Mutating a nanobody against a tick UK114 protein

The target is the putative translation initiation inhibitor UK114/IBM1 from Ixodes.

Target sequence: MYISGQLGIISETLSVVPGGIVPETRLALTNLGKILERGRMNYKNVVKCTVYMADINEVAEMNKVFSEFFGEEPPAQVAFQVARLLLDARVAIEAIAVESSD

Starting nanobody, numbered sequentially along the chain: QVKLEESGGGSVQTGGSLRLTCAASGRTSILEAMGWFRQAPGKEREFVSGILWALDLSGYADSVKGRFTISRDNAKNTVDLQMNSLKPEDTAIYYCAAGTRVKRGLKIEDFNYWGQGTQVTVSS

A model of the two together, with the target as the first chain:
Amino acid sequence: MYISGQLGIISETLSVVPGGIVPETRLALTNLGKILERGRMNYKNVVKCTVYMADINEVAEMNKVFSEFFGEEPPAQVAFQVARLLLDARVAIEAIAVESSD
Amino acid sequence: QVKLEESGGGSVQTGGSLRLTCAASGRTSILEAMGWFRQAPGKEREFVSGILWALDLSGYADSVKGRFTISRDNAKNTVDLQMNSLKPEDTAIYYCAAGTRVKRGLKIEDFNYWGQGTQVTVSS
């Protein structure tokens, strides 16, 4: 399951959540979770994340939120700075998830 | 530049349905969003619905949620607004709009291309 980059947006209004990198990361991962649920998966099925950032100096704050969702067995992760994200967002998170066997 | 052409407006009774279509032509590859705004007599132009083009994500004003559906045809560069359960307060000129740079959400100030408008009239 390949999951396109998720932004910290409120889906009904297409608005970036206020508050910067922390609330944006939290909502992006929450939106990722909604897609996982539609595929009958959860965060433990995620094997890789690519994190696109507006400012790489915010990576520590991003990772603090990231660990809240993935816990003890995090996916492989890469994070790097890009020139611009859609909606001038602070973060976008792309993921690969694999179904559990059984 | 980008040109926007609306169609599908008209008159309908309360509870009725209309479908608006907006066709974009020209340099459409620079667009980040397309959507619909409306202006009732004596009121300011307000957001109705919009699509973030690259992400195919749709947003709606609270007053139209559950009644209006926005959709797009990427091959034709068209955006449709299906308007169901119409009410007299939906009476307005409906404008198609497009923006090249959308910041933090779908806001009127970020839309820099506009159609001529199409009248929608809902009678009681």

All structures and binding changes here are a computational model's predictions, not measurements.

The first mutant combines G50E and L55I in the nanobody's CDR2 loop, and it scores below the starting design. Originally, Gly50 grazes the target's Leu14 and Leu55 rests against the target's Leu86. Glutamate puts bulk and charge near a greasy side chain, while isoleucine branches closer to the backbone than leucine does. Either could spoil the fit, but the mutant has no reliable predicted pose to show how.

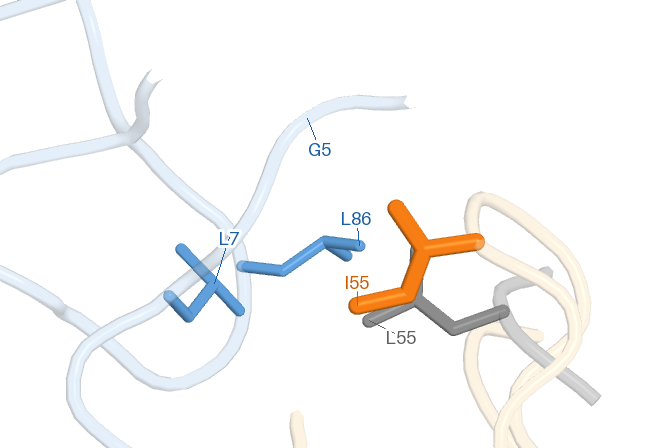
L55I near the target's Gly5, Leu7 and Leu86, with the old side chain in gray, the new one in orange and target residues in blue. Only one of the repeated predictions is pictured each time, with dashes for its possible hydrogen bonds; some don't hold up in repeat predictions, and the text doesn't count them.

L52I, also in CDR2, scores about level with the starting design. Leucine and isoleucine both sit against the target's Leu14 and Leu87, so this hydrophobic patch seems to accept either shape. The starting design stays in place.

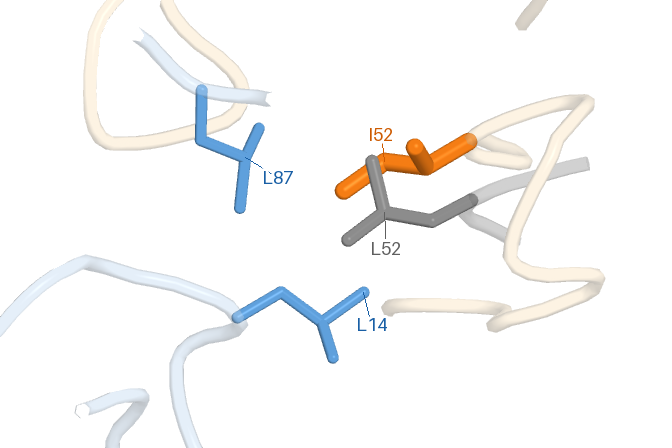
L52I with the target's Leu14 and Leu87.

With S58L, the score is again essentially unchanged. Ser58, in CDR2, only skims the target's Ser11, Glu12 and Leu14, and the larger leucine gets no more purchase on them. The nanobody's framework residue Lys65 gains a salt bridge to the target's Glu12, with no net predicted benefit, and the mutation is not kept.

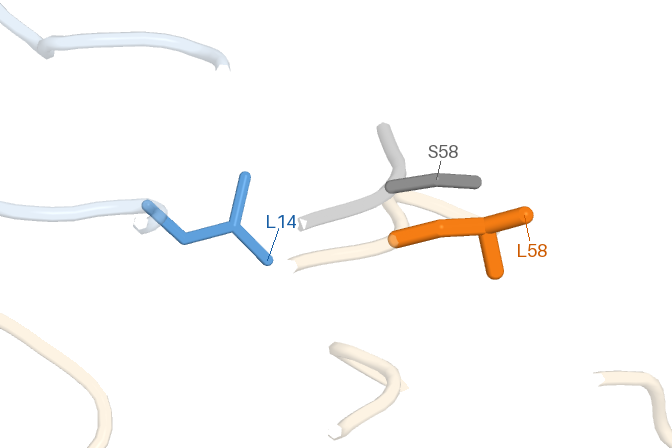
S58L beside the target's Leu14.

Pairing L57V in CDR2 with R104M in CDR3 is expected to hurt. In the starting design, Leu57 leans on the target's Leu14, and Arg104 is unusually busy. It forms backbone-to-backbone hydrogen bonds with the target's Val16 and Leu87, lies against Val16, bonds to the backbone of Asp88 and makes a salt bridge with Glu24. Methionine cannot supply that charge, and valine has less reach than leucine. The mutant's placement is uncertain, and the two effects cannot be separated.

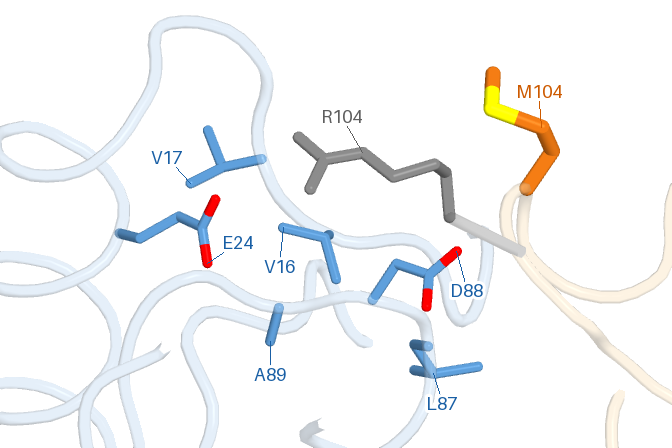
R104M among the target's Val16, Val17, Glu24, Leu87, Asp88 and Ala89.

The CDR2 pair W53L and L57R scores above the starting design and becomes the best design so far. Position 53 makes no consistent contact with the target as either tryptophan or leucine. Arg57 keeps the old leucine's contact with the target's Leu14 and adds a hydrogen bond to Ser11. Arginine can do both because it has a hydrocarbon stem and a polar tip. That is a plausible source of the gain, though W53L may contribute indirectly.

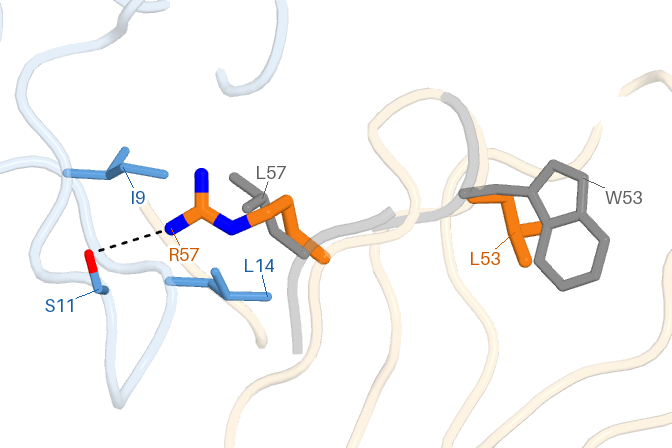
L57R and W53L, with the target's Ile9, Ser11 and Leu14.

A triple mutant, S58D, R104V and L106I, scores far below the best design so far. Aspartate brings a charge to a position that only brushed the target's Ser11 and Leu14. Valine removes Arg104's salt bridge to the target's Glu24, and isoleucine reshapes a CDR3 side chain that lay against Leu14. Losing the arginine is an obvious suspect, but with three mutations and no dependable pose it remains only that.

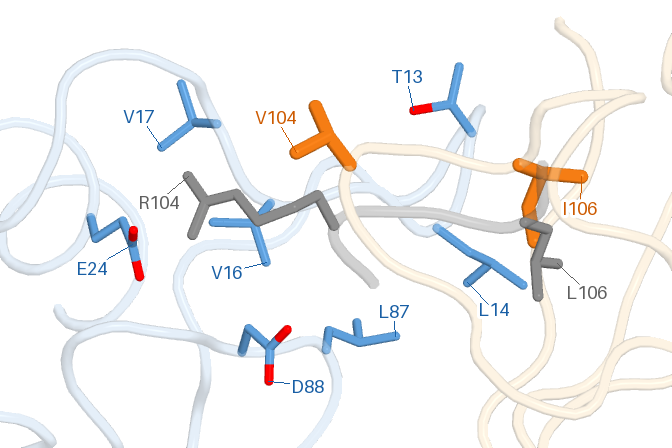
R104V and L106I, with the target's Thr13, Leu14, Val16, Val17, Glu24, Leu87 and Asp88.

Two neighboring alanines in CDR2, S58A and G59A, are expected to help. Position 58 stays marginal, just reaching the target's Leu14. Position 59 changes more: glycine hardly met the target's Glu12 and Leu14, whereas alanine settles against Thr13 and Leu14. Its methyl group may fill a small gap, and it also limits the backbone's freedom, although neither alanine is tested alone. Both are carried forward.

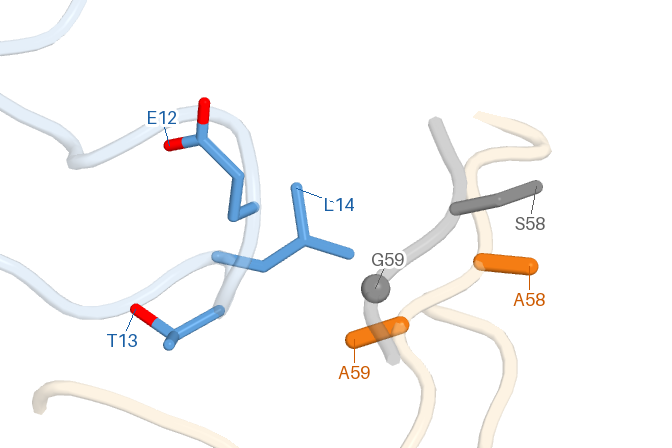
G59A and S58A beside the target's Glu12, Thr13 and Leu14.

On its own, R104S scores below the best design so far. The arginine here holds the target's Val16, Glu24, Leu87 and Asp88, and also hydrogen-bonds to the backbone of Val17. Serine keeps no stable contact, and a new one between the nanobody's Lys103 and the target's Asp88 does not compensate. Even the backbone-to-backbone bonds go, although serine has the atoms to make them. This suggests that the long, charged side chain holds this part of CDR3 in position.

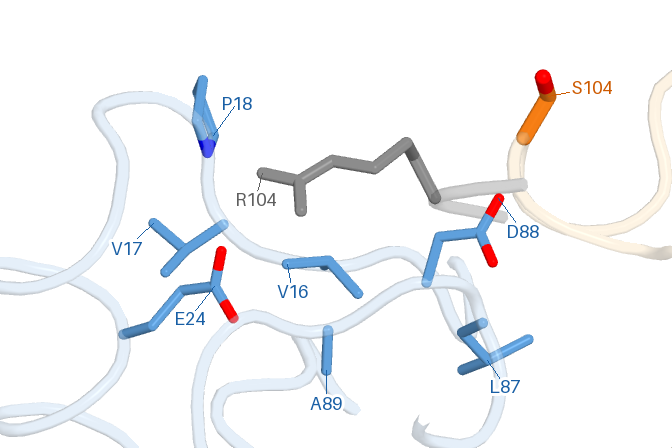
R104S with the target's Val16, Val17, Pro18, Glu24, Leu87, Asp88 and Ala89.

Together, L52K and R57W are expected to hurt badly. Leu52 sits against the target's Leu14 and Leu87, where a lysine's charge would probably be costly to bury. Arg57, which at this stage still lies on Leu14 but no longer bonds to Ser11, gives way to a broad, rigid ring that may not fit. These are chemical guesses, since the model finds no convincing arrangement for the complex.

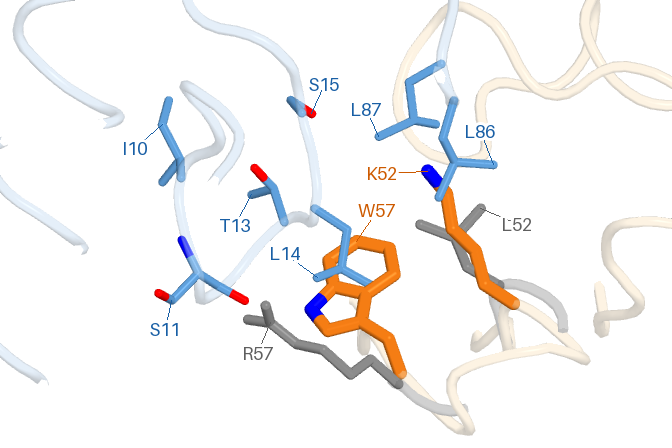
R57W and L52K laid onto the earlier design's pose, with the target's Ile10, Ser11, Thr13, Leu14, Ser15, Leu86 and Leu87.

The mutant carrying L52P and K103R also scores far below the best design so far. Pro52 still reaches the target's Leu14 but loses Leu87, and proline may distort the CDR2 backbone as well. In CDR3, Arg103 rests on the target's Asp88, which lysine only grazed. The weakened hydrophobic contact seems the likelier cause, though the pair does not prove it.

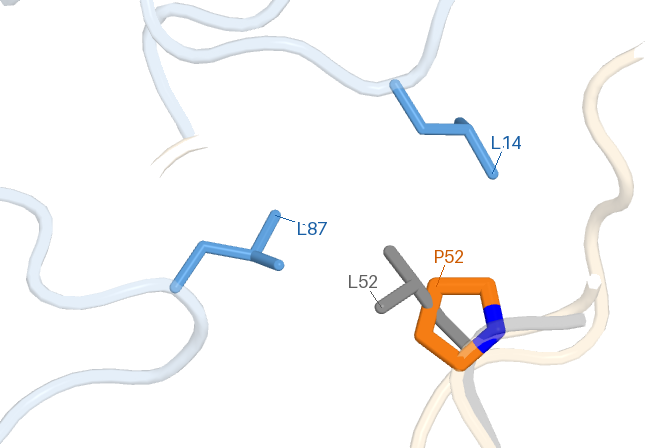
L52P with the target's Leu14 and Leu87.

Combining R57P, A59K and R104E sends the score far below the best design so far. Proline constrains the backbone where Arg57 lay on the target's Leu14, and lysine puts a long, charged chain where Ala59 fitted against Thr13 and Leu14. Glutamate at 104 would face the target's Glu24 with a like charge, turning attraction into repulsion. No trustworthy pose emerges, and any of the three could be responsible.

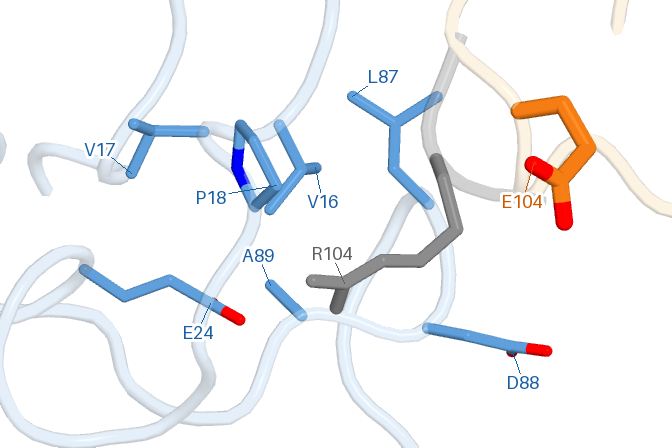
R104E laid onto the earlier design's pose, with the target's Val16, Val17, Pro18, Glu24, Leu87, Asp88 and Ala89.

L52Q, R57K and A59G, all in CDR2, are expected to hurt a great deal. All three original residues contact the target's Leu14. Glutamine makes position 52 polar, lysine keeps the charge at 57 but changes its tip, and glycine removes the methyl group at 59. The mutant cannot be placed with confidence, perhaps because so much of the cover over Leu14 changes at once.

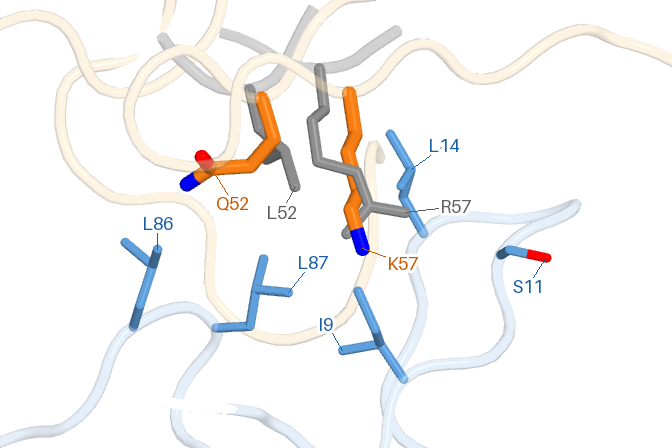
L52Q and R57K, with the target's Ile9, Ser11, Leu14, Leu86 and Leu87.

L52I returns, now alongside Leu53, Arg57, Ala58 and Ala59, and it scores above the best design so far. Isoleucine touches the same target residues as leucine, Leu14 and Leu87, so the contacts do not explain the gain. The altered loop may suit its shape better than the original did. The mutation is kept, and it shows that a neutral swap can be worth retesting once its neighbors change.

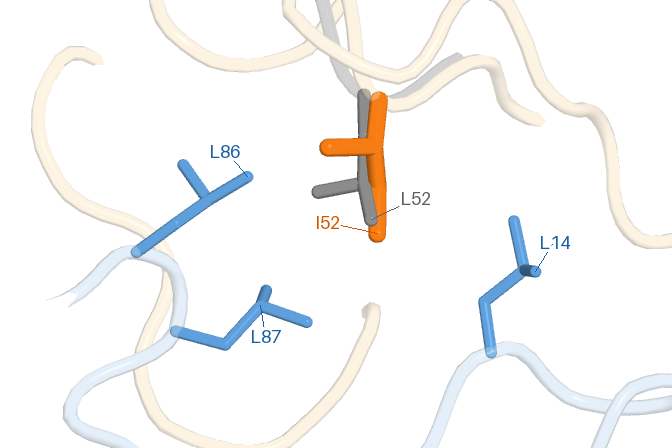
L52I with the target's Leu14, Leu86 and Leu87.

Three serines, I30S in CDR1 and G105S and D110S in CDR3, are expected to help, giving a new best design so far. Positions 30 and 110 have no lasting target contact before or after. Gly105 only brushed the target's Leu14, Ser15 and Leu87, while Ser105 sits against Ser15. A small side chain may fill space there, but the other two mutations could matter through loop shape or charge, so the credit is shared.

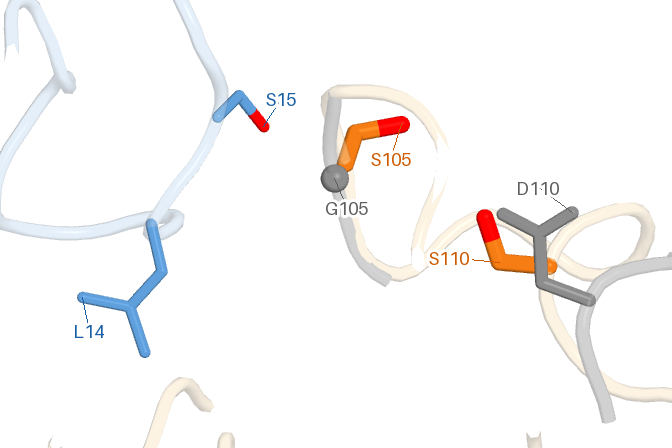
G105S and D110S, with the target's Leu14 and Ser15.

The single mutation L55T scores far below the best design so far. Leu55 presses against the target's Leu86, which the shorter, more polar threonine scarcely reaches. The effects spread: the nanobody's Ala54 loses Leu86 too, and Ile52 leaves Leu14 and Leu87 for Leu86. New contacts from the nanobody's Arg57 to Ser11 and Leu106 to Leu14 do not make up for this. Leu55 appears to seat the whole CDR2 loop.

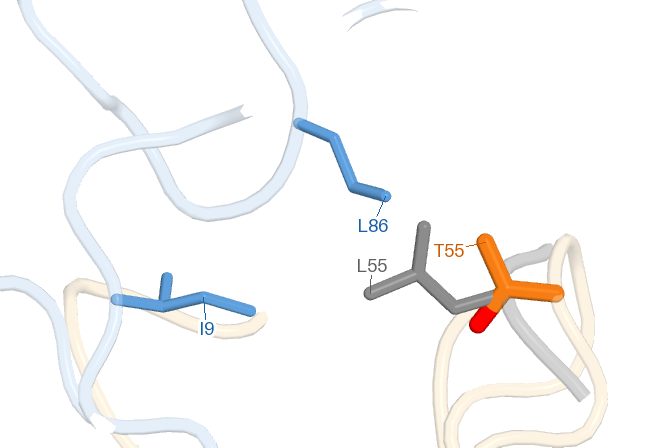
L55T near the target's Ile9 and Leu86.

L55I together with L106R is expected to hurt severely. Isoleucine keeps position 55 hydrophobic but changes the shape it presents to the target's Leu86. Arginine adds charge at 106, where leucine now only skims the target's Thr13 and Leu14. As with the earlier L55I mutant, no firm pose results. Position 55 may need leucine's particular shape, although L55I has a partner mutation both times.

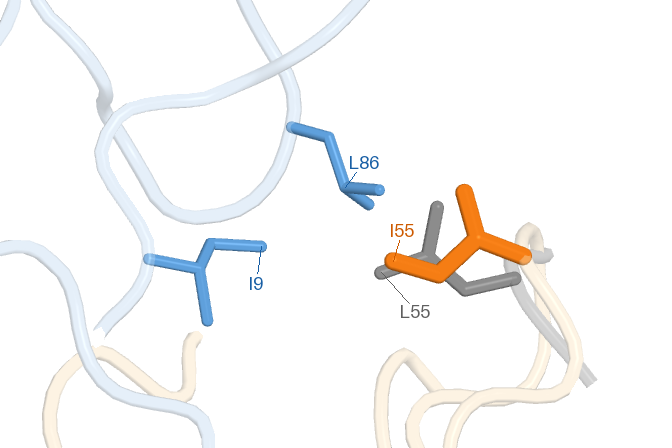
L55I near the target's Ile9 and Leu86.

E32R, a charge reversal in CDR1, scores below the best design so far. Glu32 forms a salt bridge with the target's Arg84, whereas Arg32 makes no persistent contact. The nanobody's Arg101 already lies close to Arg84, so the glutamate probably offsets a cluster of positive charge that another arginine would only add to.

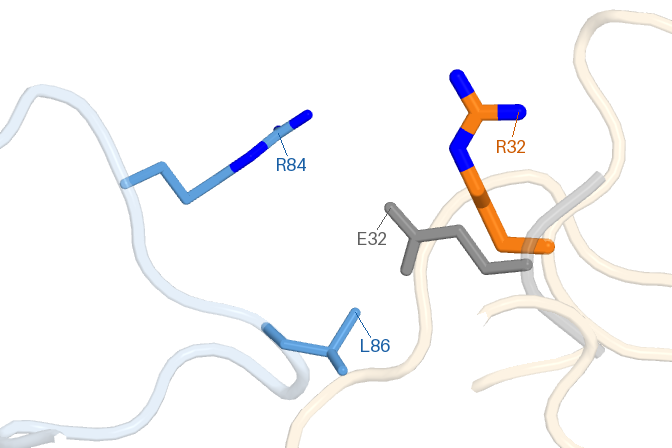
E32R with the target's Arg84 and Leu86.

The best design overall carries I30S, L52I, W53L, L57R, S58A, G59A, G105S and D110S. It scores far above the starting design, and its interface is predicted with confidence.

Final sequence: QVKLEESGGGSVQTGGSLRLTCAASGRTSSLEAMGWFRQAPGKEREFVSGIILALDRAAYADSVKGRFTISRDNAKNTVDLQMNSLKPEDTAIYYCAAGTRVKRSLKIESFNYWGQGTQVTVSS

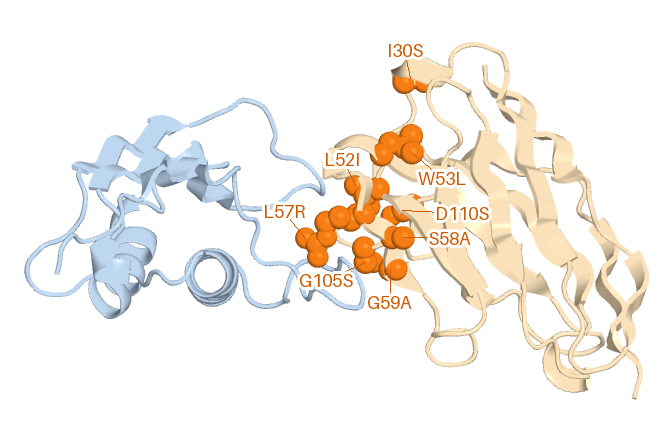
The final complex, with the target in pale blue, the nanobody in pale orange and the side chains that differ from the start as orange spheres.

The predictions favor a binder that covers the target's loop leucines with well-fitted hydrophobic side chains. In this nanobody, Ile52 spans Leu14 and Leu87, Ala54 and Leu55 meet Leu86, Val102 meets Leu87, and Arg57 lies along Leu14. Small residues suit the edges, with Ala59 against the target's Thr13 and Leu14 and Ser105 against Ser15, though each arrived with other mutations.

Around that patch, the model prefers matched charges: the nanobody's Arg104 with the target's Glu24 and nearby backbone, Glu32 with Arg84, and Arg101 with Asp88. The clearest things to avoid are shortening Arg104, reversing the charge at 32, and making position 55 smaller and more polar. Mutants with a charged, polar or proline residue at 52, or isoleucine at 55, are also predicted to bind less well, though that evidence comes only from combinations.